# Side-chain replacements in a minibinder for a cupin protein

The target was a cupin type-2 domain-containing protein from Cyanobacteriota: MPGPLNQEPEVCNVLGDSITLRLTTEQTDGKYSVAEFATPGGVGQPPHTHAWDETYLVLEGELNLNINGETTVVGTGGCYQVKAGVVHAPTPNGDFCRYVMVGQPGGVESVFKSLKANEKDLNDMAKVVEIVTKEGVNIAG

The starting design was a minibinder of 83 residues: MTREERAEELIGEARILINKAGLPGVDPKEIRKELEKLIKEVEKFMKKYENELTPVERNQLEGYLENLKDAYEKAKAEEAAAQ

A model of the two together, with the target as the first chain:
């Protein structure tokens, strides 16, 4: 019988964000990934698209969720889903936001792991774009 | 190429193509053709290995296949509206 789930999940501290990998693709048999974001104000993701759905659940603070150029504020306890192929950008509304992101299908954590593995290059925007593009993320603009 | 390597390749191709299909200005006829081709490749691979796929491989491929088909139907409708 396997033991309890790992109580010390991997943390990716990248681009000013703190991302805790709560459930990996392997742990869900490839069905989804679960990551928790602890994002300070002034930190956020630029508009982008990718091939998976993302479901956001806000645990603390509020999240500005820009979708196709229109911003929706997702308050504490709020839940919102962005479908694959839709341009979006999550950013904190205020000084801090803690939220969960569920990516579906699985494999989404590879983006954060790739950024972590290349942390010495992350002050170079061209390198950041290259890294996330290889993982299936397109930066809009 | 191993089954595992091919599955990873198909997942990667699906990620790229689904993302491309969502970009503004993409020719709906051309993207529909690319999507149709990749859908068939994924389906052929899954049928060939249907008794050998791991749960991770099967569930990821099924999820991306669903997203490919959604993109395909959208491109098909856009192509029809343009003609």
């Amino acid at each position: 019988m396997p033991g309890p789930l790992n109580q010390e999940p991997e943390v990716c501290n990248v681009l000013g964000d703190s991302i805790t990998l709560r459930l990996t693709t392997e742990q869900t048999d490839g069905k989804y990934s679960v990551a928790e974001f602890a994002t300070p104000g002034g930190v956020g993701q630029p508009p982008h698209t990718h091939a998976w759905d993302e479901t956001y659940l806000v645990l603390e603070g509020e999240l500005n969720l820009n979708i196709n150029g229109e911003t929706t504020v997702v308050g504490t306890g709020g839940c919102y889903q962005v479908k694959a192929g839709v341009v979006h950008a999550p950013t904190p509304n205020g000084d801090f936001c803690r939220y969960v992101m569920v990516g579906q299908p699985g494999g989404v954590e590879s983006v954060f792991k790739s950024l972590k593995a290349n942390e010495k290059d992350l002050n170079d925007m061209a390198k950041v774009v290259e890294i996330v593009t290889k993982e299936g993320v397109n930066i809009a603009g | 190429m191993t089954r595992e390597e091919r599955a990873e390749e198909l997942i990667g191709e699906a990620r790229i193509l689904i993302n491309k299909a969502g970009l503004p200005g993409v020719d709906p006829k051309e993207i529909r053709k690319e999507l149709e081709k990749l859908i068939k490749e994924v389906e052929k691979f899954m049928k060939k290995y249907e008794n050998e796929l791991t749960p991770v491989e099967r569930n990821q491929l099924e999820g991306y296949l669903e997203n490919l088909k959604d993109a395909y139907e959208k491109a098909k409708a856009e192509e029809a509206a343009a003609q």

The site consisted mostly of target loops. The binder's first helix lay against target T49 through W52, A84 and G107, while its third helix ran from target T25 and D29 through K31, past P105 and G106, to A51 and A84. All structures and binding outcomes here were computed, and none was measured.

Round 1. The first replacements were N51D+G63A. Binder N51, in a loop, had no lasting contact with the target, and G63, in the third helix, only grazed target P105. Predicted affinity was essentially unchanged, so the starting design was kept. The added methyl group rested on P105, but binder N67 lost its hydrogen bond to target A51, among other shifts, so small gains and losses may have cancelled.

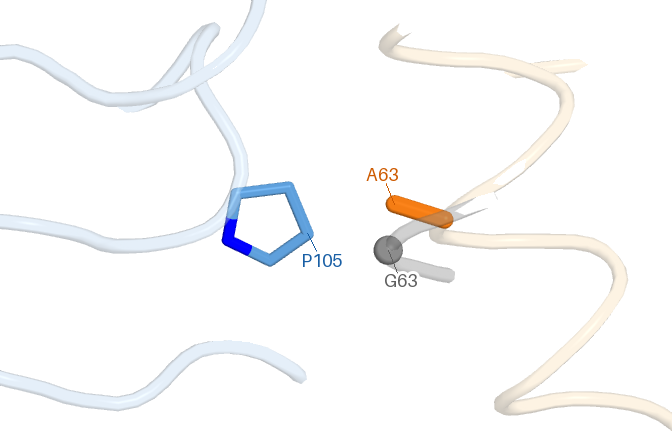
G63A beside target P105, with the old side chain in gray, the new one in orange and the target in blue. Here and below, any dashes link polar atoms that lie close in one sampled model; the text follows the consensus of the predictions, so the two can differ.

Round 2. Y64A+N67E changed the third helix, where Y64 lay against target A51 and P105, and N67 touched target A84 and hydrogen-bonded to the A51 backbone. The calculation strongly disfavored the pair and found no reliable bound arrangement. Removing an aromatic ring and bringing a charge up to small nonpolar residues could each have been costly.

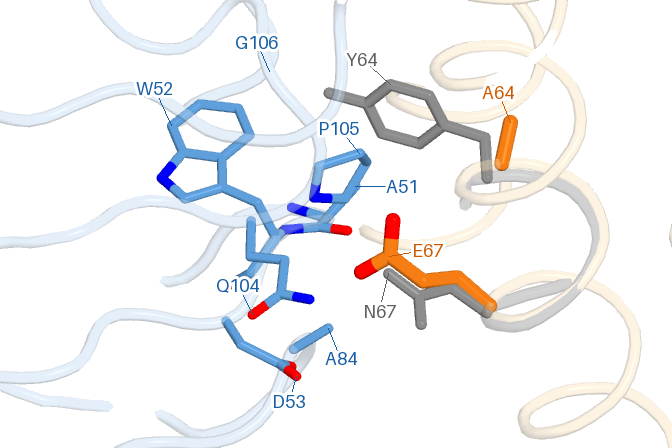
Y64A+N67E overlaid on the earlier pose, near target A51, A84 and P105.

Round 3. In E34D+Q60R, binder E34 had no steady partner, whereas Q60 contacted target T25, G30 and G106 and hydrogen-bonded to the G106 backbone. Predicted binding stayed about level, and neither replacement was adopted. Arginine preserved the G30 contact and the backbone bond, suggesting that another long hydrogen-bond donor could serve here, although binder R15 lost its bond to target G107.

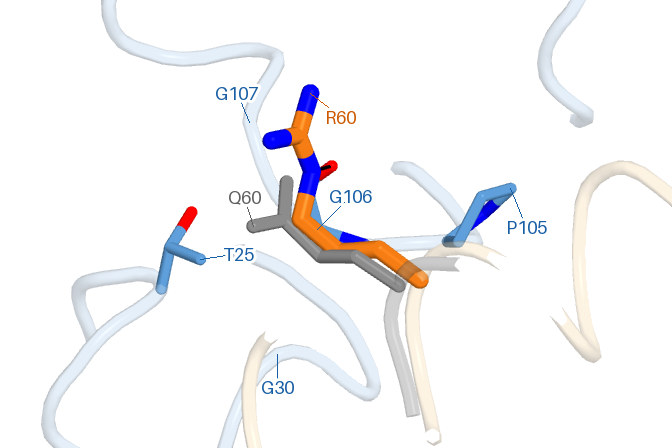
Q60R with target T25, G30 and G106.

Round 4. I18V+P55N altered binder I18, which touched target A51 and A84, and P55, which rested on target D29. The calculation showed no real preference, and the starting design stayed. The shorter valine reached only A51, asparagine still met D29, and binder Y64 gained a hydrogen bond to the target G106 backbone. Both positions appeared to allow some variation.

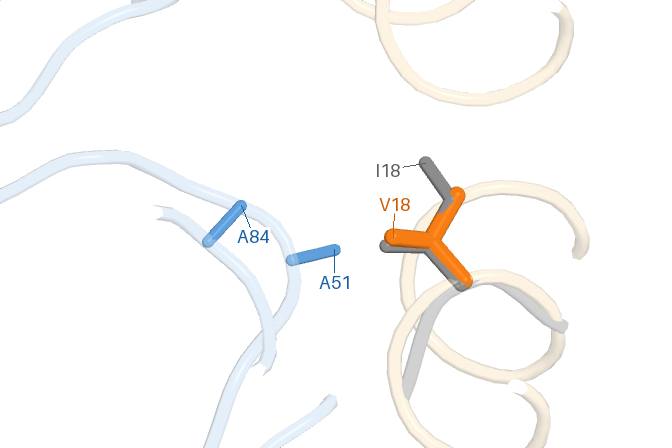
I18V with target A51 and A84.

Round 5. N59M+Q60E replaced neighboring amides. Binder N59 hydrogen-bonded to the target D29 backbone and lay against G30 and K31, while binder Q60 bonded to target G106. Predicted affinity fell sharply, with no convincing pose. Neither methionine nor charged glutamate can donate a side-chain hydrogen bond, which may have left target backbone carbonyls without partners.

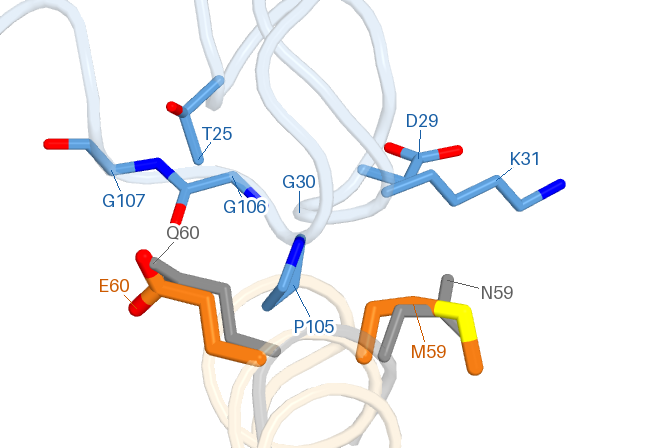
N59M+Q60E with target D29, G30, K31 and G106.

Round 6. L23N+N59R changed binder L23, a loop residue that brushed target T49 and N138, along with N59, the partner of target D29. The pair was predicted to weaken binding greatly, and the binder could not be placed with confidence. Arginine may have been too long to reproduce the close backbone bond of asparagine, though the loop replacement could also have contributed.

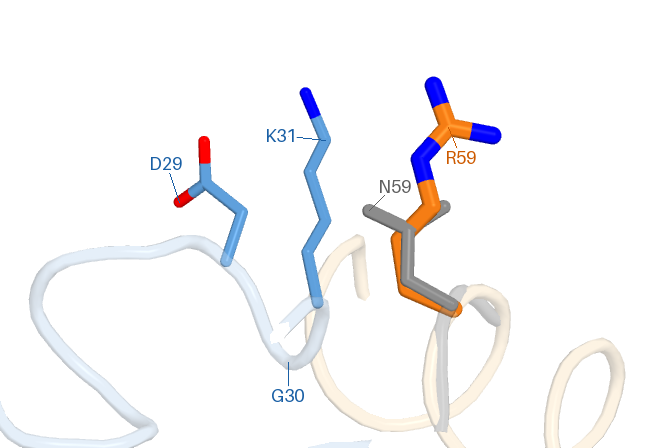
N59R with target D29, G30 and K31.

Round 7. N19G+V56K+N67F involved both contacting helices. Binder N19 hydrogen-bonded to target T49 and touched H50, V56 rested on target D29, and N67 met target A51 and A84. The combination was predicted to boost binding and became the best design so far. K56 formed a salt bridge with target E26 and lay along T25, D29 and G30, while F67 covered target W52, D53, A84 and P105. G19 made only glancing contacts, but binder R15 gained a salt bridge to target E135, and L23 settled onto target T49 and N138. Removing the side chain at 19 may have let the first helix seat better, although no replacement was tested alone.

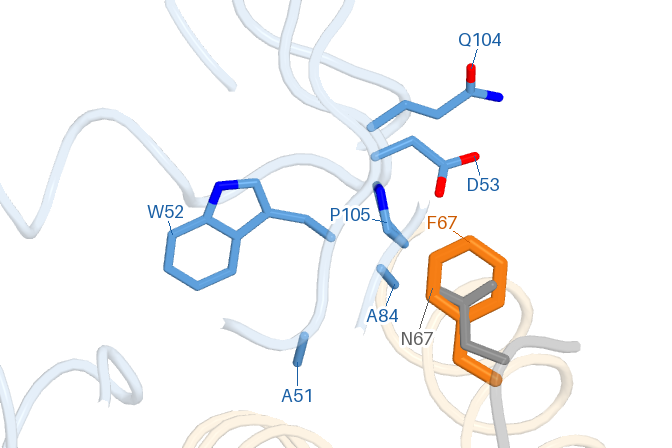
N67F with target W52, D53, A84 and P105.

Round 8. K20Y+Q60A+G63I was built on that new design. Binder K20 and G63 lightly touched target N138 and P105, respectively, and Q60 retained its bond to target G106. Predicted affinity dropped steeply, and no dependable complex emerged. Alanine could not supply the glutamine's hydrogen bond, and a branched isoleucine may have crowded P105.

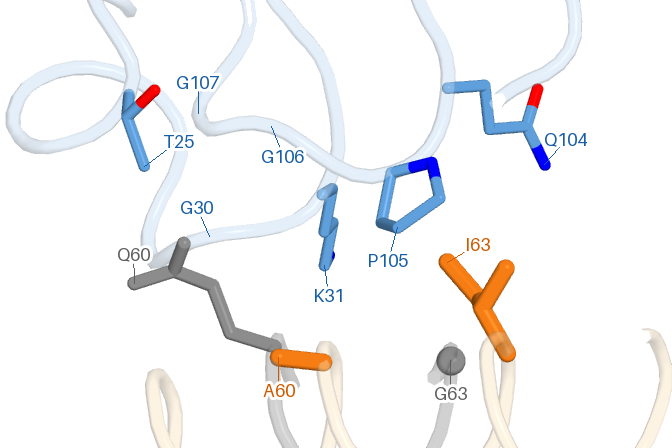
Q60A+G63I with target T25, G30, P105 and G106.

Round 9. Next came R15S+I18F+Q60D. Besides its salt bridge, binder R15 lay on target A51 and W52 and hydrogen-bonded to S110 and the backbones of G107 and E135. Binder I18 touched target A51, and Q60 bonded to target G106. The variant was heavily disfavored by the calculation, which gave no trustworthy pose. Serine and aspartate probably could not maintain those polar links, and the effect of phenylalanine could not be separated from theirs.

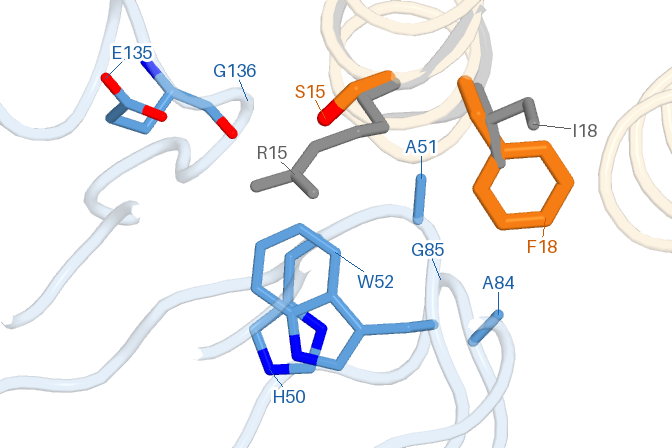
R15S+I18F overlaid on the earlier pose, near target A51, W52, A84 and E135.

Round 10. R15W+N59Y+Q60W put aromatic rings at the binder positions that bonded to target E135, D29 and G106, respectively. This was predicted to diminish binding severely, leaving the binder's placement uncertain. Bulky, rigid rings were probably poor substitutes for flexible polar groups fitted against the target backbone.

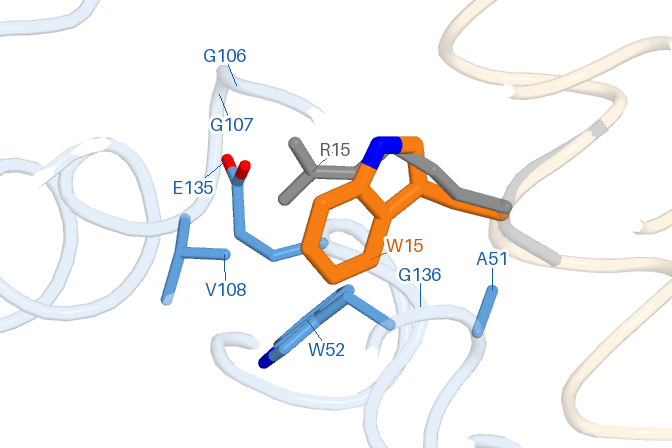
R15W overlaid on the earlier pose, near target W52, G107 and E135.

Round 11. R15K+L23E+K56Q changed binder R15 and K56, paired with target E135 and E26, and L23, which lay on target T49 and N138. Predicted affinity fell. K15 kept the contacts with target A51, W52 and G107 but not those with S110 or E135, E23 touched only N138, and Q56 stayed in place without a salt bridge. Positive charge alone seemed insufficient at 15, perhaps because arginine's broad guanidinium group can engage more partners at once.

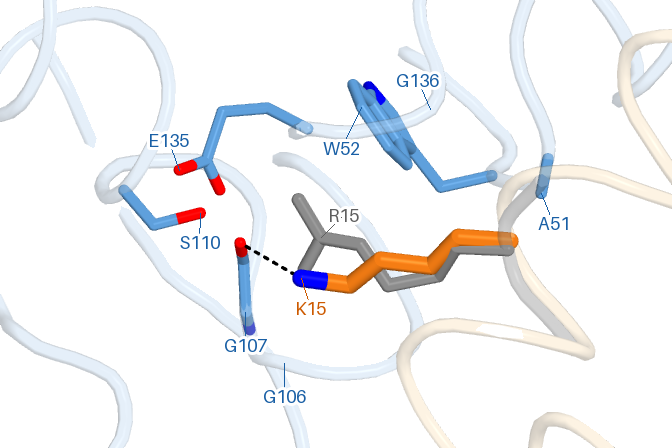
R15K with target W52, G107, S110 and E135.

Round 12. R15V+G22Q+L23S replaced the same binder arginine and leucine, partners of target E135 and T49 among others, plus G22, which skimmed target G85. The calculation disfavored the set. V15 touched target A51, W52 and G136 without polar bonds, Q22 leaned on G85, and S23 had no persistent contact. The added packing apparently did not repay what was lost at 15 and 23.

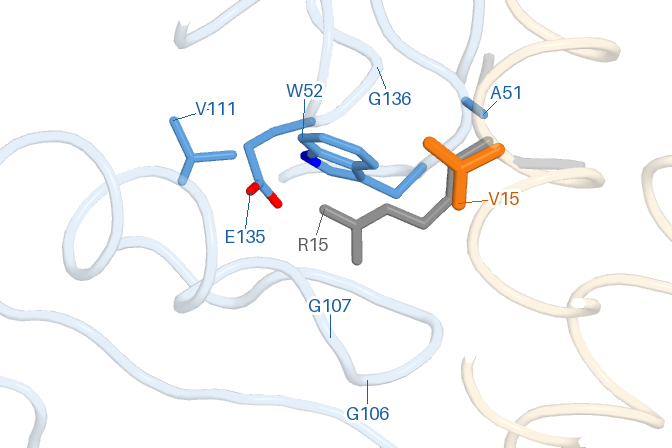
R15V with target A51, W52, E135 and G136.

Round 13. P55A+F67N changed binder P55, beside target D29, and F67, spread over target W52, D53, A84 and P105. The pair was predicted to strengthen binding and was carried forward as the best design so far. A55 still met D29, and N67 recovered its bond to the target A51 backbone. Binder L23 also reached target A140, while K56 left target T25 and G30 but kept its salt bridge. A backbone hydrogen bond may have suited position 67 better than broad aromatic contact, or alanine may have eased the start of the helix.

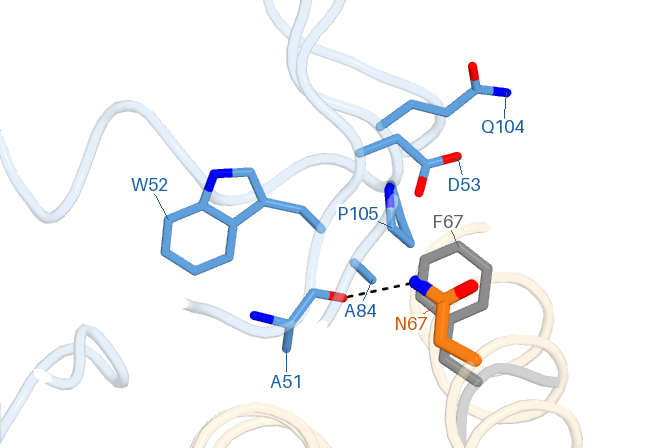
F67N with target A51, W52, A84 and P105.

Round 14. In G19A+N67T, binder G19 had only faint contact with target T49, H50, A51 and N138, and N67 held its restored bond to A51. The replacements were predicted to weaken binding. A19 touched H50 and bonded through its backbone to N138, but T67 scarcely reached target A51 and A84, and binder R15 lost its salt bridge. Threonine probably lacked the reach of asparagine, and even a methyl group at 19 may have shifted the first helix.

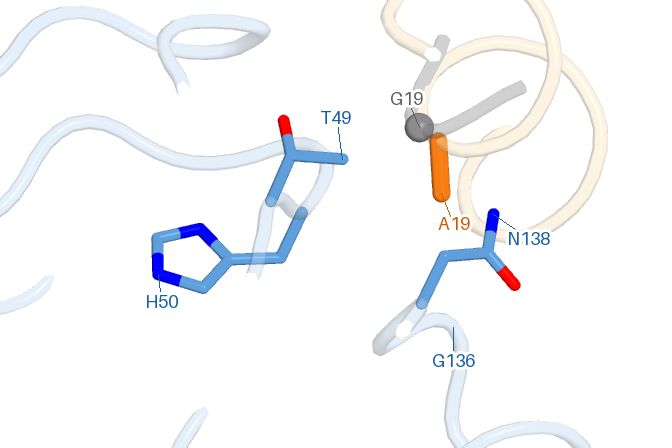
G19A with target T49, H50 and N138.

Round 15. I18L+K56R+G63A altered binder I18 on target A51, K56 at target E26 and D29, and G63 near target P105. Predicted affinity fell a long way. L18 still touched A51 and A63 met P105, while R56 lay along target T25, D29 and G30 without the E26 salt bridge. Binder N59 and Q60 also lost some packing. Since G63A had been tolerated in round 1, the lost charge pair was a plausible cause, though these chemically modest replacements may have acted together.

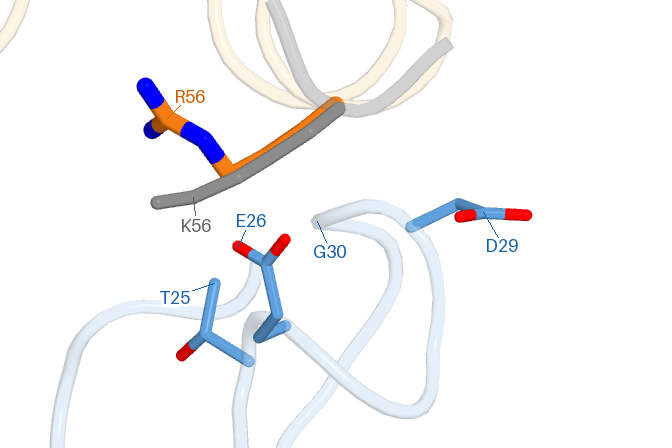
K56R with target T25, E26, D29 and G30.

Round 16. A55L+Y64I replaced binder A55, next to target D29, and Y64, which lay on target A51 and P105 and bonded to the G106 backbone. The calculation strongly disfavored the pair. L55 kept the D29 contact, but I64 made no hydrogen bond and hardly reached A51 or P105, and binder R15 lost its salt bridge. Together with round 2, this suggested that the site needed tyrosine's long, flat side chain.

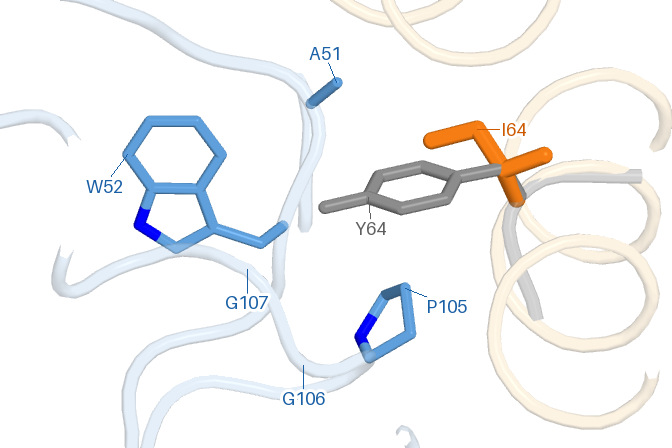
Y64I with target A51, P105 and G106.

The best design overall came from round 13. It carried N19G+P55A+V56K relative to the start and was predicted to bind far more strongly, with a confidently modelled interface.

Its sequence was: MTREERAEELIGEARILIGKAGLPGVDPKEIRKELEKLIKEVEKFMKKYENELTAKERNQLEGYLENLKDAYEKAKAEEAAAQ

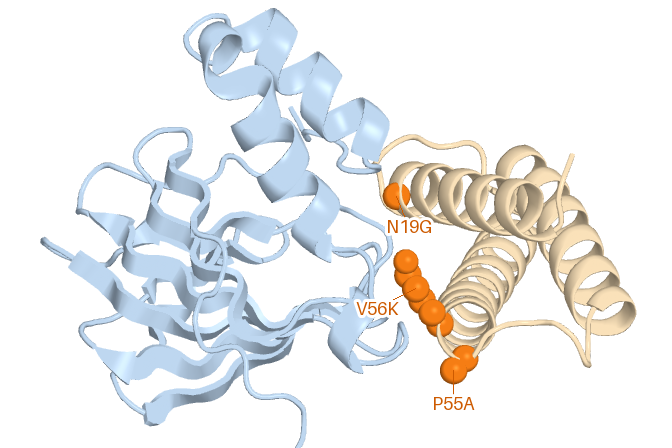
The final complex, with the target in pale blue, the binder in pale orange and the side chains that differ from the start as orange spheres.

The predictions favored a binder that hydrogen-bonded to the target's loop backbones and paired a positive charge with each of two target glutamates. On the first helix, that meant arginine at 15 for target G107, S110 and E135, a modest aliphatic residue at 18 for target A51, and glycine at 19, followed by leucine at 23 for target T49, N138 and A140. On the third helix, it meant lysine at 56 for target E26, asparagines at 59 and 67 for the target D29 and A51 backbones, a long donor such as glutamine at 60 for target G106, and tyrosine at 64 against target A51 and P105. Small residues at binder positions 55 and 63 completed the favored surface. Because replacements always came in groups, these individual preferences remained inferences. The calculation disfavored variants that gave up the salt bridges, removed the tyrosine, put bulky residues at 59, or stripped the hydrogen-bond donor from 60.